# Minibinder variants against a tRNA-specific adenosine deaminase

The target is the tRNA-specific adenosine deaminase from Selenomonadaceae.

Target sequence: MRPDYKYMAMALEEAELAMAQDEIPVGAVLVDSTGRVLSKGHNERESLHDATAHAEIQVIREAGKIMGDWHLTGCTLYVTLEPCPMCAGALIMAKISRVVYGLPDAKTGAVESIFNIPGHPALHQNIEVTAGIMEDECHEILMRFFKKRR

Starting binder: DIKKEIEEIMKEELSYMSEEDAKYFEKFIARFGSDDFDDEDAIAVFSFIMKRFGLEDAIEDFLKRLQ

In silico complex, binder last:
Amino acid sequence: MRPDYKYMAMALEEAELAMAQDEIPVGAVLVDSTGRVLSKGHNERESLHDATAHAEIQVIREAGKIMGDWHLTGCTLYVTLEPCPMCAGALIMAKISRVVYGLPDAKTGAVESIFNIPGHPALHQNIEVTAGIMEDECHEILMRFFKKRR
Amino acid sequence: DIKKEIEEIMKEELSYMSEEDAKYFEKFIARFGSDDFDDEDAIAVFSFIMKRFGLEDAIEDFLKRLQ
């Protein structure tokens, strides 16, 4: 049995760190095929002045540095919010084997909601997708952020 | 049953919460009664939730009982 709830709880801890820094509270964890956590990260768009500094991009970059290799085959990405088109494309480029997300994103979700980029037949990728892990918790942290800002 | 113990601990804390906090806390408690996940996942989720609501002492007490 894969401990998906354990790793999503870790991603939510990263999302809390983003919240504390007034960033949109999205967190991510990248785990290799043996269960080793390679990297953890969160949204840093505001603090880095970088529109691409999403949680997913942060953990993919860090894992590549740690591995000394851009191939992240066999890895699973855990993220609190459904990846946007940019991050869904990054999963493909990094050859990530599985993505697990908590909350669907009706506005920009590119795994199932708006697009199905990982599953597009022309890309010849077979990325395993699991949705809804700790969905209520992932929803609660976002609601706290937006409530606080208005 | 670890999940049952966790559920009971969390239910005890509900009576001390604001109405707004209790709304989310009740949803989180229901997870332990309905979700099919192992003890390691349950402990991790419990720890995250209790920390979120400032209830770290309850985590410590529970973990001591497991040893």
């Amino acid at each position: 049995m894969r401990p998906d709830y354990k790793y999503m709880a870790m991603a939510l801890e990263e999302a809390e760190l983003a919240m504390a820094q007034d960033e949109i509270p999205v967190g991510a964890v990248l785990v290799d095929s043996t269960g080793r956590v390679l990297s953890k990260g969160h949204n840093e768009r505001e603090s880095l002045h970088d529109a691409t500094a999403h949680a997913e991009i942060q953990v993919i970059r860090e894992a590549g540095k740690i591995m000394g290799d851009w191939h992240l085959t066999g890895c699973t990405l855990y993220v609190t919010l459904e990846p946007c088109p940019m991050c869904a494309g990054a999963l493909i480029m990094a050859k990530i084997s599985r993505v697990v997300y908590g909350l669907p994103d009706a506005k920009t979700g590119a795994v199932e909601s708006i697009f199905n980029i990982p599953g597009h037949p022309a890309l010849h990728q077979n990325i395993e997708v699991t949705a809804g892990i700790m969905e209520d918790e992932c929803h609660e942290i976002l609601m706290r952020f937006f409530k606080k800002r208005r | 049953d670890i999940k049952k113990e966790i559920e009971e601990i969390m239910k005890e804390e509900l009576s001390y919460m604001s109405e707004e906090d209790a709304k989310y806390f009740e949803k989180f408690i229901a997870r332990f009664g309905s979700d099919d996940f192992d003890d390691e996942d349950a402990i991790a989720v419990f720890s995250f939730i209790m920390k979120r609501f400032g209830l770290e002492d309850a985590i410590e007490d529970f973990l001591k009982r497991l040893q």

All structures and binding outcomes here are computed predictions, and none comes from an assay.

## Binder helix 3 and the target surface around E137

Step 1. Edit: F48Y | predicted binding: greatly improved over the starting design. On binder helix 3, F48 lies against target L12, E13 and E137. Y48 keeps L12 and E137, trades E13 for target E16, and forms a hydrogen bond to that glutamate. Binder K27 also meets target D136. Tyrosine probably suits this acidic patch because it preserves the ring while adding a hydroxyl that can donate to a carboxylate. The F48Y variant becomes the working design.

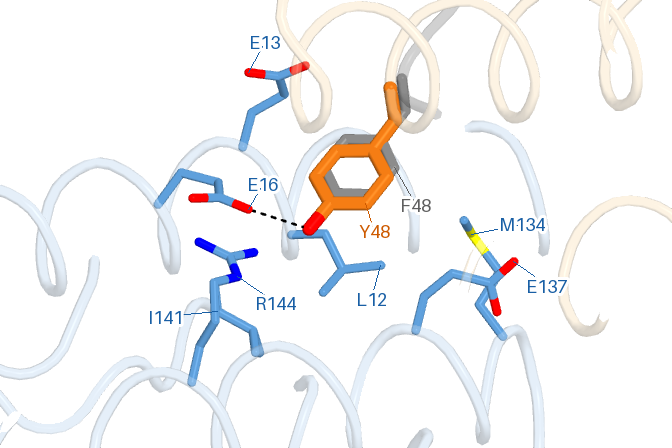
F48Y, with the old side chain in gray, the new one in orange, and target residues including L12, E13, E16 and E137 in blue. Here and below, any dashes link polar atoms that lie close in one sampled model; some don't hold up in repeat predictions, and the text doesn't count them.

Step 2. With V45Y, the binder likely ranks far below the working design. V45, also on helix 3, rests against target Y5 and M134. The tyrosine keeps M134 and hydrogen-bonds to target E137, but loses Y5. Binder R31 gains a salt bridge to target D136. The new polar contacts apparently cannot make up for the fit of a compact, nonpolar side chain. V45 stays.

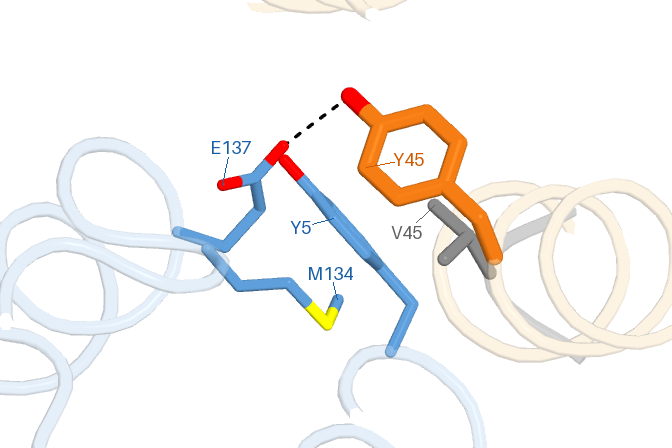
V45Y beside target Y5, M134 and E137.

## The binder loop and its flanking helices

Step 3. Logged F37M. Predicted affinity for the target: improved. This loop position touches target Y5 as either phenylalanine or methionine. The difference appears next door, where binder D36 now contacts Y5 and hydrogen-bonds to it. A flexible methionine may keep the nonpolar contact while letting the loop settle more closely around the target's ring. F37M joins the working design.

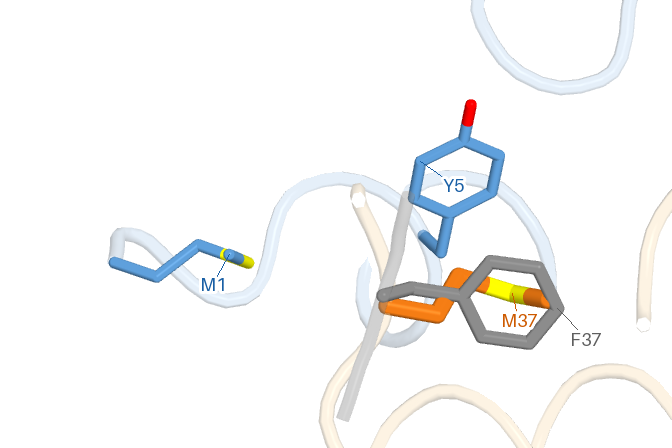
F37M with target M1 and Y5.

Step 4. Edit: F28N | predicted binding: much weaker than the working design. On binder helix 2, F28 covers target D136, E137 and E140. The variant cannot be placed reliably on the target, so its contacts are unknown. Acidic side chains have nonpolar stems that a ring can lie across, and a small amide probably covers too little of them. F28 is kept.

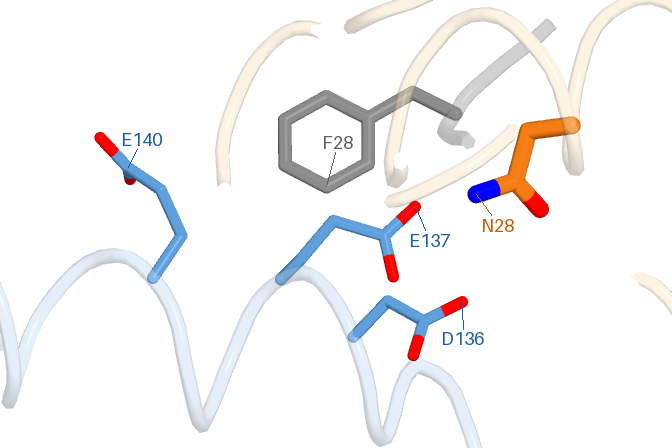
F28N laid onto the earlier design's pose, with target D136, E137 and E140.

Step 5. With V45E, the binder is expected to fall far below the working design. Valine's contacts with target Y5 and M134 give way to a complex too uncertain to interpret. Glutamate would put a charge against those largely nonpolar side chains and near target E137, a plausible reason for the drop. V45 stays again.

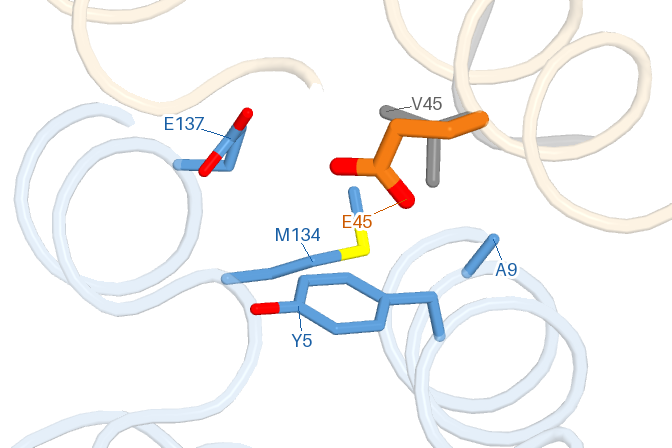
V45E laid onto the earlier design's pose, with target Y5, A9, M134 and E137.

Step 6. Logged D35R. Modelled affinity: improved. In the binder loop, D35 has no lasting contact with the target, whereas R35 lies along target Y5 and M134 and forms a salt bridge with E137. Binder R31 leaves target Y5 and E137 to pair with D136, and binder D36 loses its hydrogen bond to Y5. The net gain may come from arginine's long stem covering nonpolar surface while each of the two target acids gets a positive partner. D35R is carried forward with F48Y and F37M.

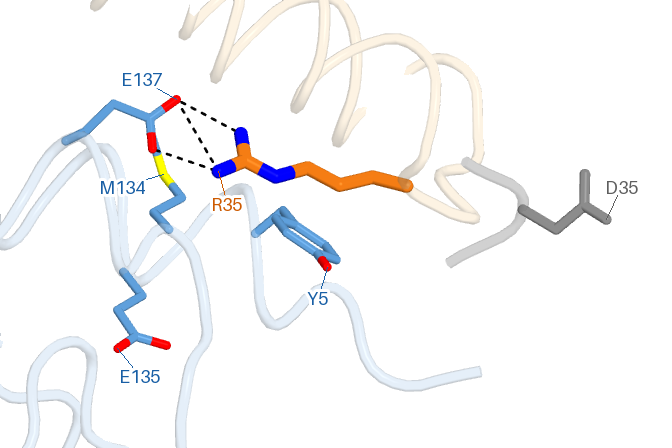
D35R, with the old binder laid onto the new pose, near target Y5, M134, E135 and E137.

Step 7. Edit: Y48P | predicted binding: sharply weakened relative to the working design. Y48 touches target L12, E16 and E137, with its hydrogen bond to E16, while the proline variant yields no dependable binding arrangement. Proline lacks both the aromatic ring and the hydroxyl, and it may also distort binder helix 3. Y48 is retained.

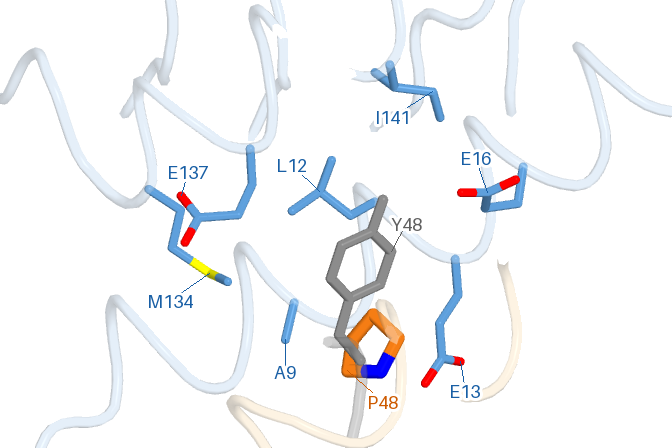
Y48P among target residues including L12, E16 and E137.

Step 8. With F28N, now tried in the presence of R35, the binder again likely ranks far below the working design. This time the contacts can be read: N28 only grazes target E137, where F28 spans D136, E137 and E140. Binder K27, R35 and R52 also lose their packing against target D136, M134 and E140, respectively. The ring thus seems to help seat a wider stretch of the interface. F28 stays.

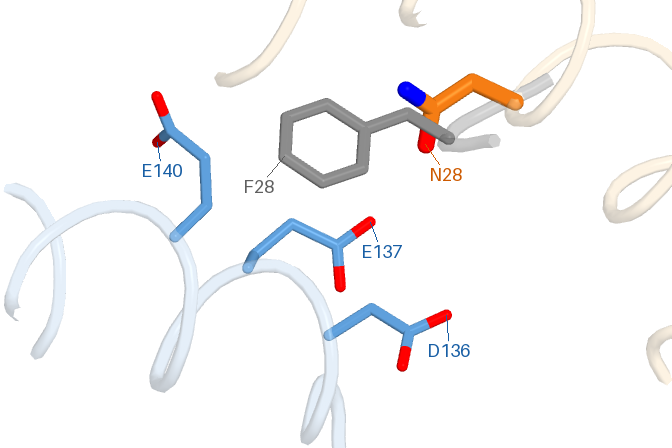
F28N facing target D136, E137 and E140.

## Contacts near target K147 and the target's N-terminus

Step 9. Logged E20G. Computed affinity: about the same. E20, on binder helix 2, forms a salt bridge with target K147 in the starting complex but only brushes it in the working design. Glycine makes no steady contact at all. An ion pair at this edge probably contributes little, and the working design keeps E20.

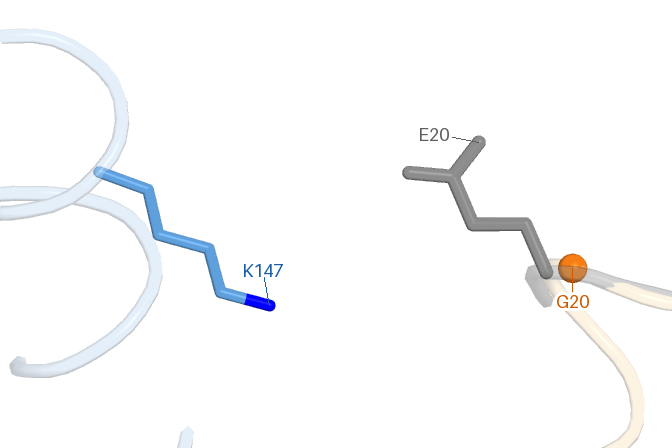
E20G with target K147.

Step 10. Edit: E40Q | predicted binding: essentially unchanged from the working design. On binder helix 3, E40 lies against target K6 and forms a salt bridge with it. Q40 hydrogen-bonds to K6 instead and touches target P3. A neutral polar partner appears to serve about as well as a charged one here. The edit is not carried forward.

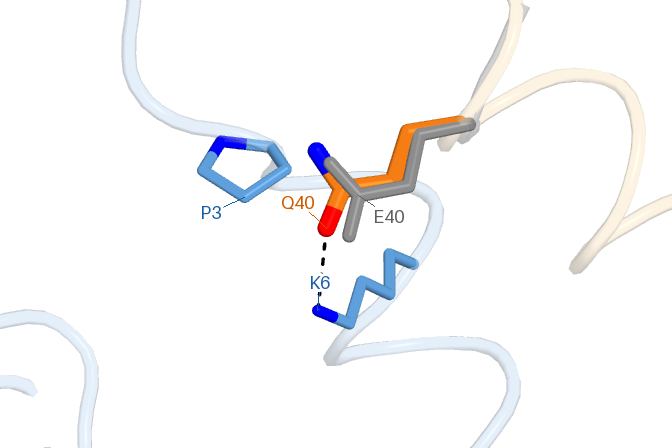
E40Q beside target P3 and K6.

Step 11. With R35H, the binder likely ranks below the working design. Histidine holds none of arginine's contacts with target Y5, M134 and E137. Binder R31 gives up packing against target D136 and returns to Y5 and E137, and binder D36 touches Y5, but this does not offset the loss. Histidine is shorter and mostly neutral, so it probably lacks both the reach and the charge. R35 stays.

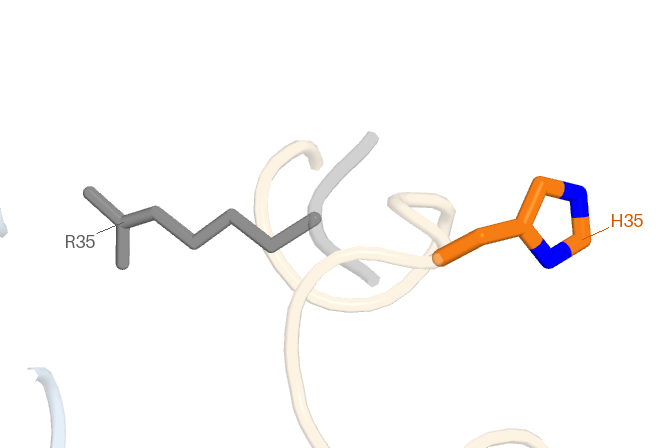
R35H, with the old binder laid onto the new pose and no target residue near enough to draw.

Step 12. Logged D41E. Predicted affinity: roughly maintained. D41, on binder helix 3, sits against target P3 and Y5 and hydrogen-bonds to the backbone of K6. E41 touches all three and moves its hydrogen bonding to the backbone of target D4 and Y5. Backbone NH groups are exposed at the start of a helix, and either acid seems able to engage them. The working design keeps D41.

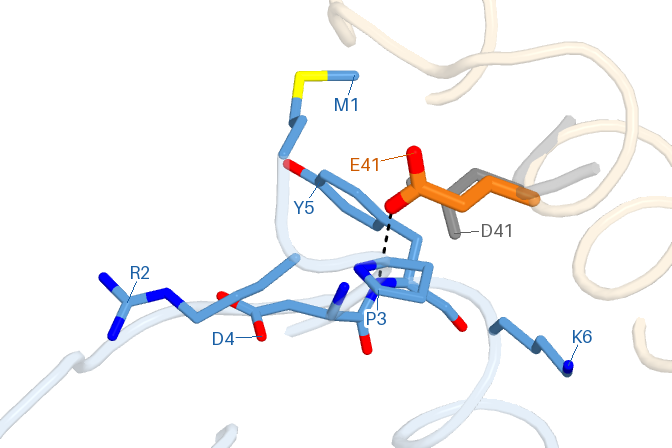
D41E with target residues M1 through K6.

Step 13. Edit: A44Q | predicted binding: weaker than the working design. A44, on binder helix 3, touches only target K6. Glutamine extends to target A9 and M10 as well, but binder E40 no longer packs against K6. The larger polar side chain may crowd its neighbor or partly bury an amide with no partner, though the contacts do not settle the cause. A44 is kept.

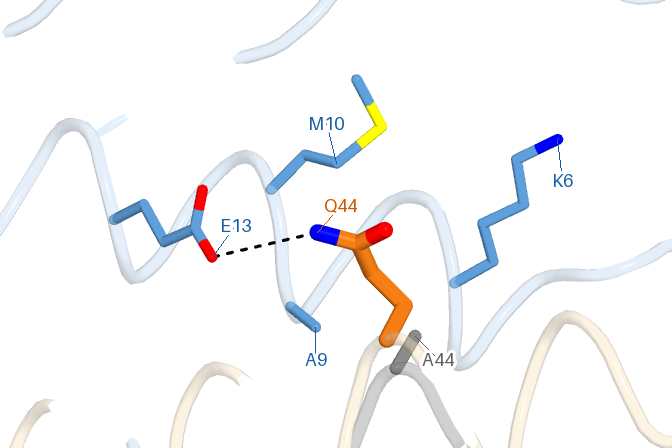
A44Q alongside target K6, A9, M10 and E13.

Step 14. With D41W, the binder is expected to rank far below the working design. Tryptophan keeps target Y5 but loses P3 and the backbone hydrogen bond to K6, and the binder shifts on the target. Binder R35, A44 and V45 gain contacts with target D136, Y5 and E137, respectively. Meanwhile binder Y24 comes off target E140, and binder K27 and F28 come off D136. The bulky ring probably cannot fit where the acid meets the backbone. D41 stays.

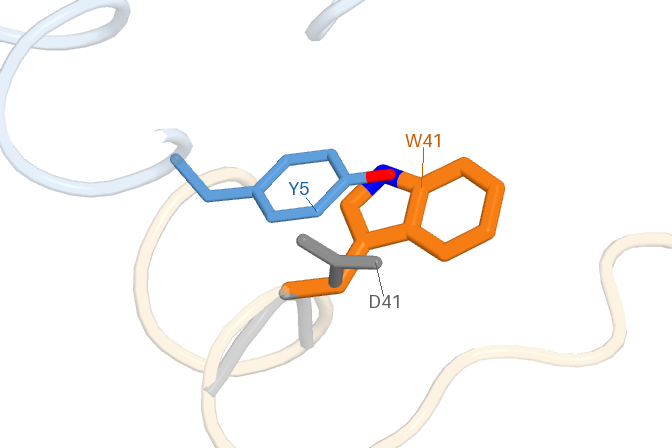
D41W near target Y5, with the old binder laid onto the new pose.

## Around target E13, E16 and E137

Step 15. Logged K51R. Modelled affinity: little changed. Both lysine and arginine at this helix 3 position form a salt bridge with target E13, and in the variant binder Y48 also touches E13. The two positive side chains appear interchangeable here, and K51 remains in the working design.

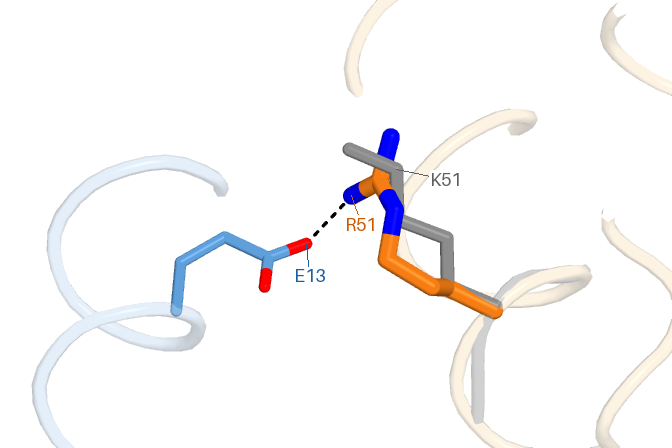
K51R opposite target E13.

Step 16. Edit: R35F | predicted binding: weakened relative to the working design. Phenylalanine keeps the loop's contact with target Y5 but loses M134 and the salt bridge to E137. Binder Y24 and R31 take up polar contacts with E137, and binder Y48 meets target E13. Binder K27 and F28 both lose target D136, however, and F28 also loses E140. Nonpolar bulk alone seems a poor substitute for arginine's length and charge. R35 is retained.

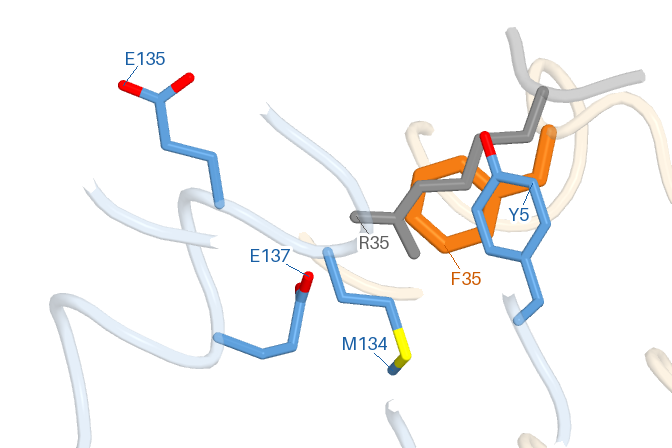
R35F with target Y5, M134, E135 and E137.

Step 17. With Y48E, the binder likely ranks far below the working design. Tyrosine sits against target L12, E16 and E137, but the glutamate variant has no trustworthy placement to compare. It removes the ring and the hydrogen-bond donor and would bring a negative charge among target glutamates, so lost packing and repulsion are both plausible. Y48 stays.

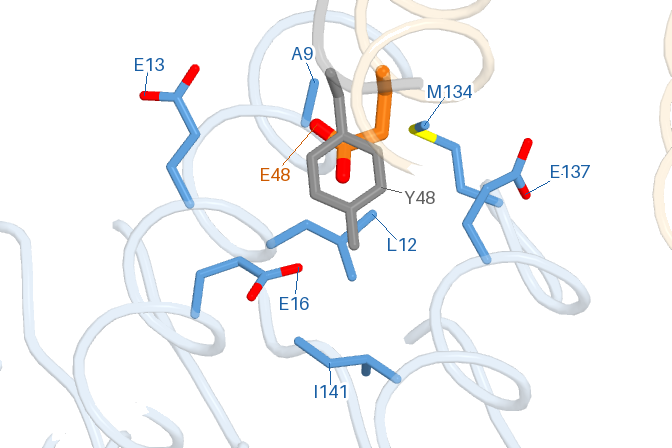
Y48E among target residues including L12, E13, E16 and E137.

## The whole interface

The best design of the series carries F48Y+F37M+D35R. It is predicted to bind far better than the starting design, and its interface is modelled with confidence.

Final binder: DIKKEIEEIMKEELSYMSEEDAKYFEKFIARFGSRDMDDEDAIAVFSYIMKRFGLEDAIEDFLKRLQ

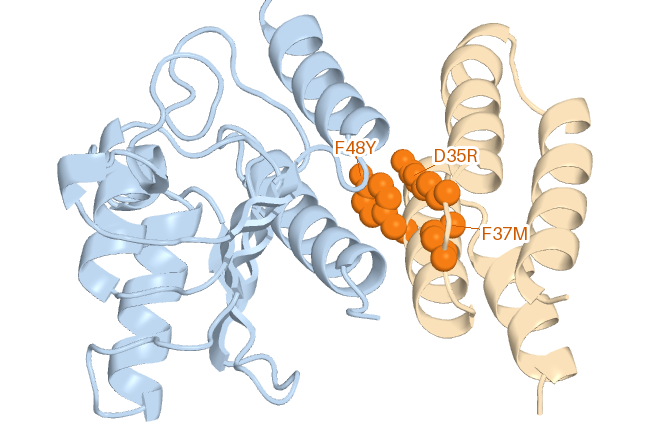
The final complex, with the target in pale blue, the binder in pale orange, and the side chains that differ from the start as orange spheres.

The predictions favor a binder that lays aromatic rings over this target's acidic helices. Binder position 28 does best with phenylalanine across target D136, E137 and E140, and position 48 with tyrosine, which packs against target L12 and E137 and hydrogen-bonds to E16. Around target Y5 and M134, the preferred binder residues are a compact valine at 45, a flexible methionine at 37, and an arginine at 35 that also pairs with target E137. Near the target's N-terminus, they are a small alanine at 44 and either acid at 41 to accept backbone hydrogen bonds.

The edges look more tolerant: binder position 20 accepts glycine, 40 glutamine and 51 arginine with little predicted change. The predictions argue against giving up the rings at 28 and 48, placing an acid at 45 or 48, adding bulk at 41, 44 or 45, and replacing the long, positive side chain at 35.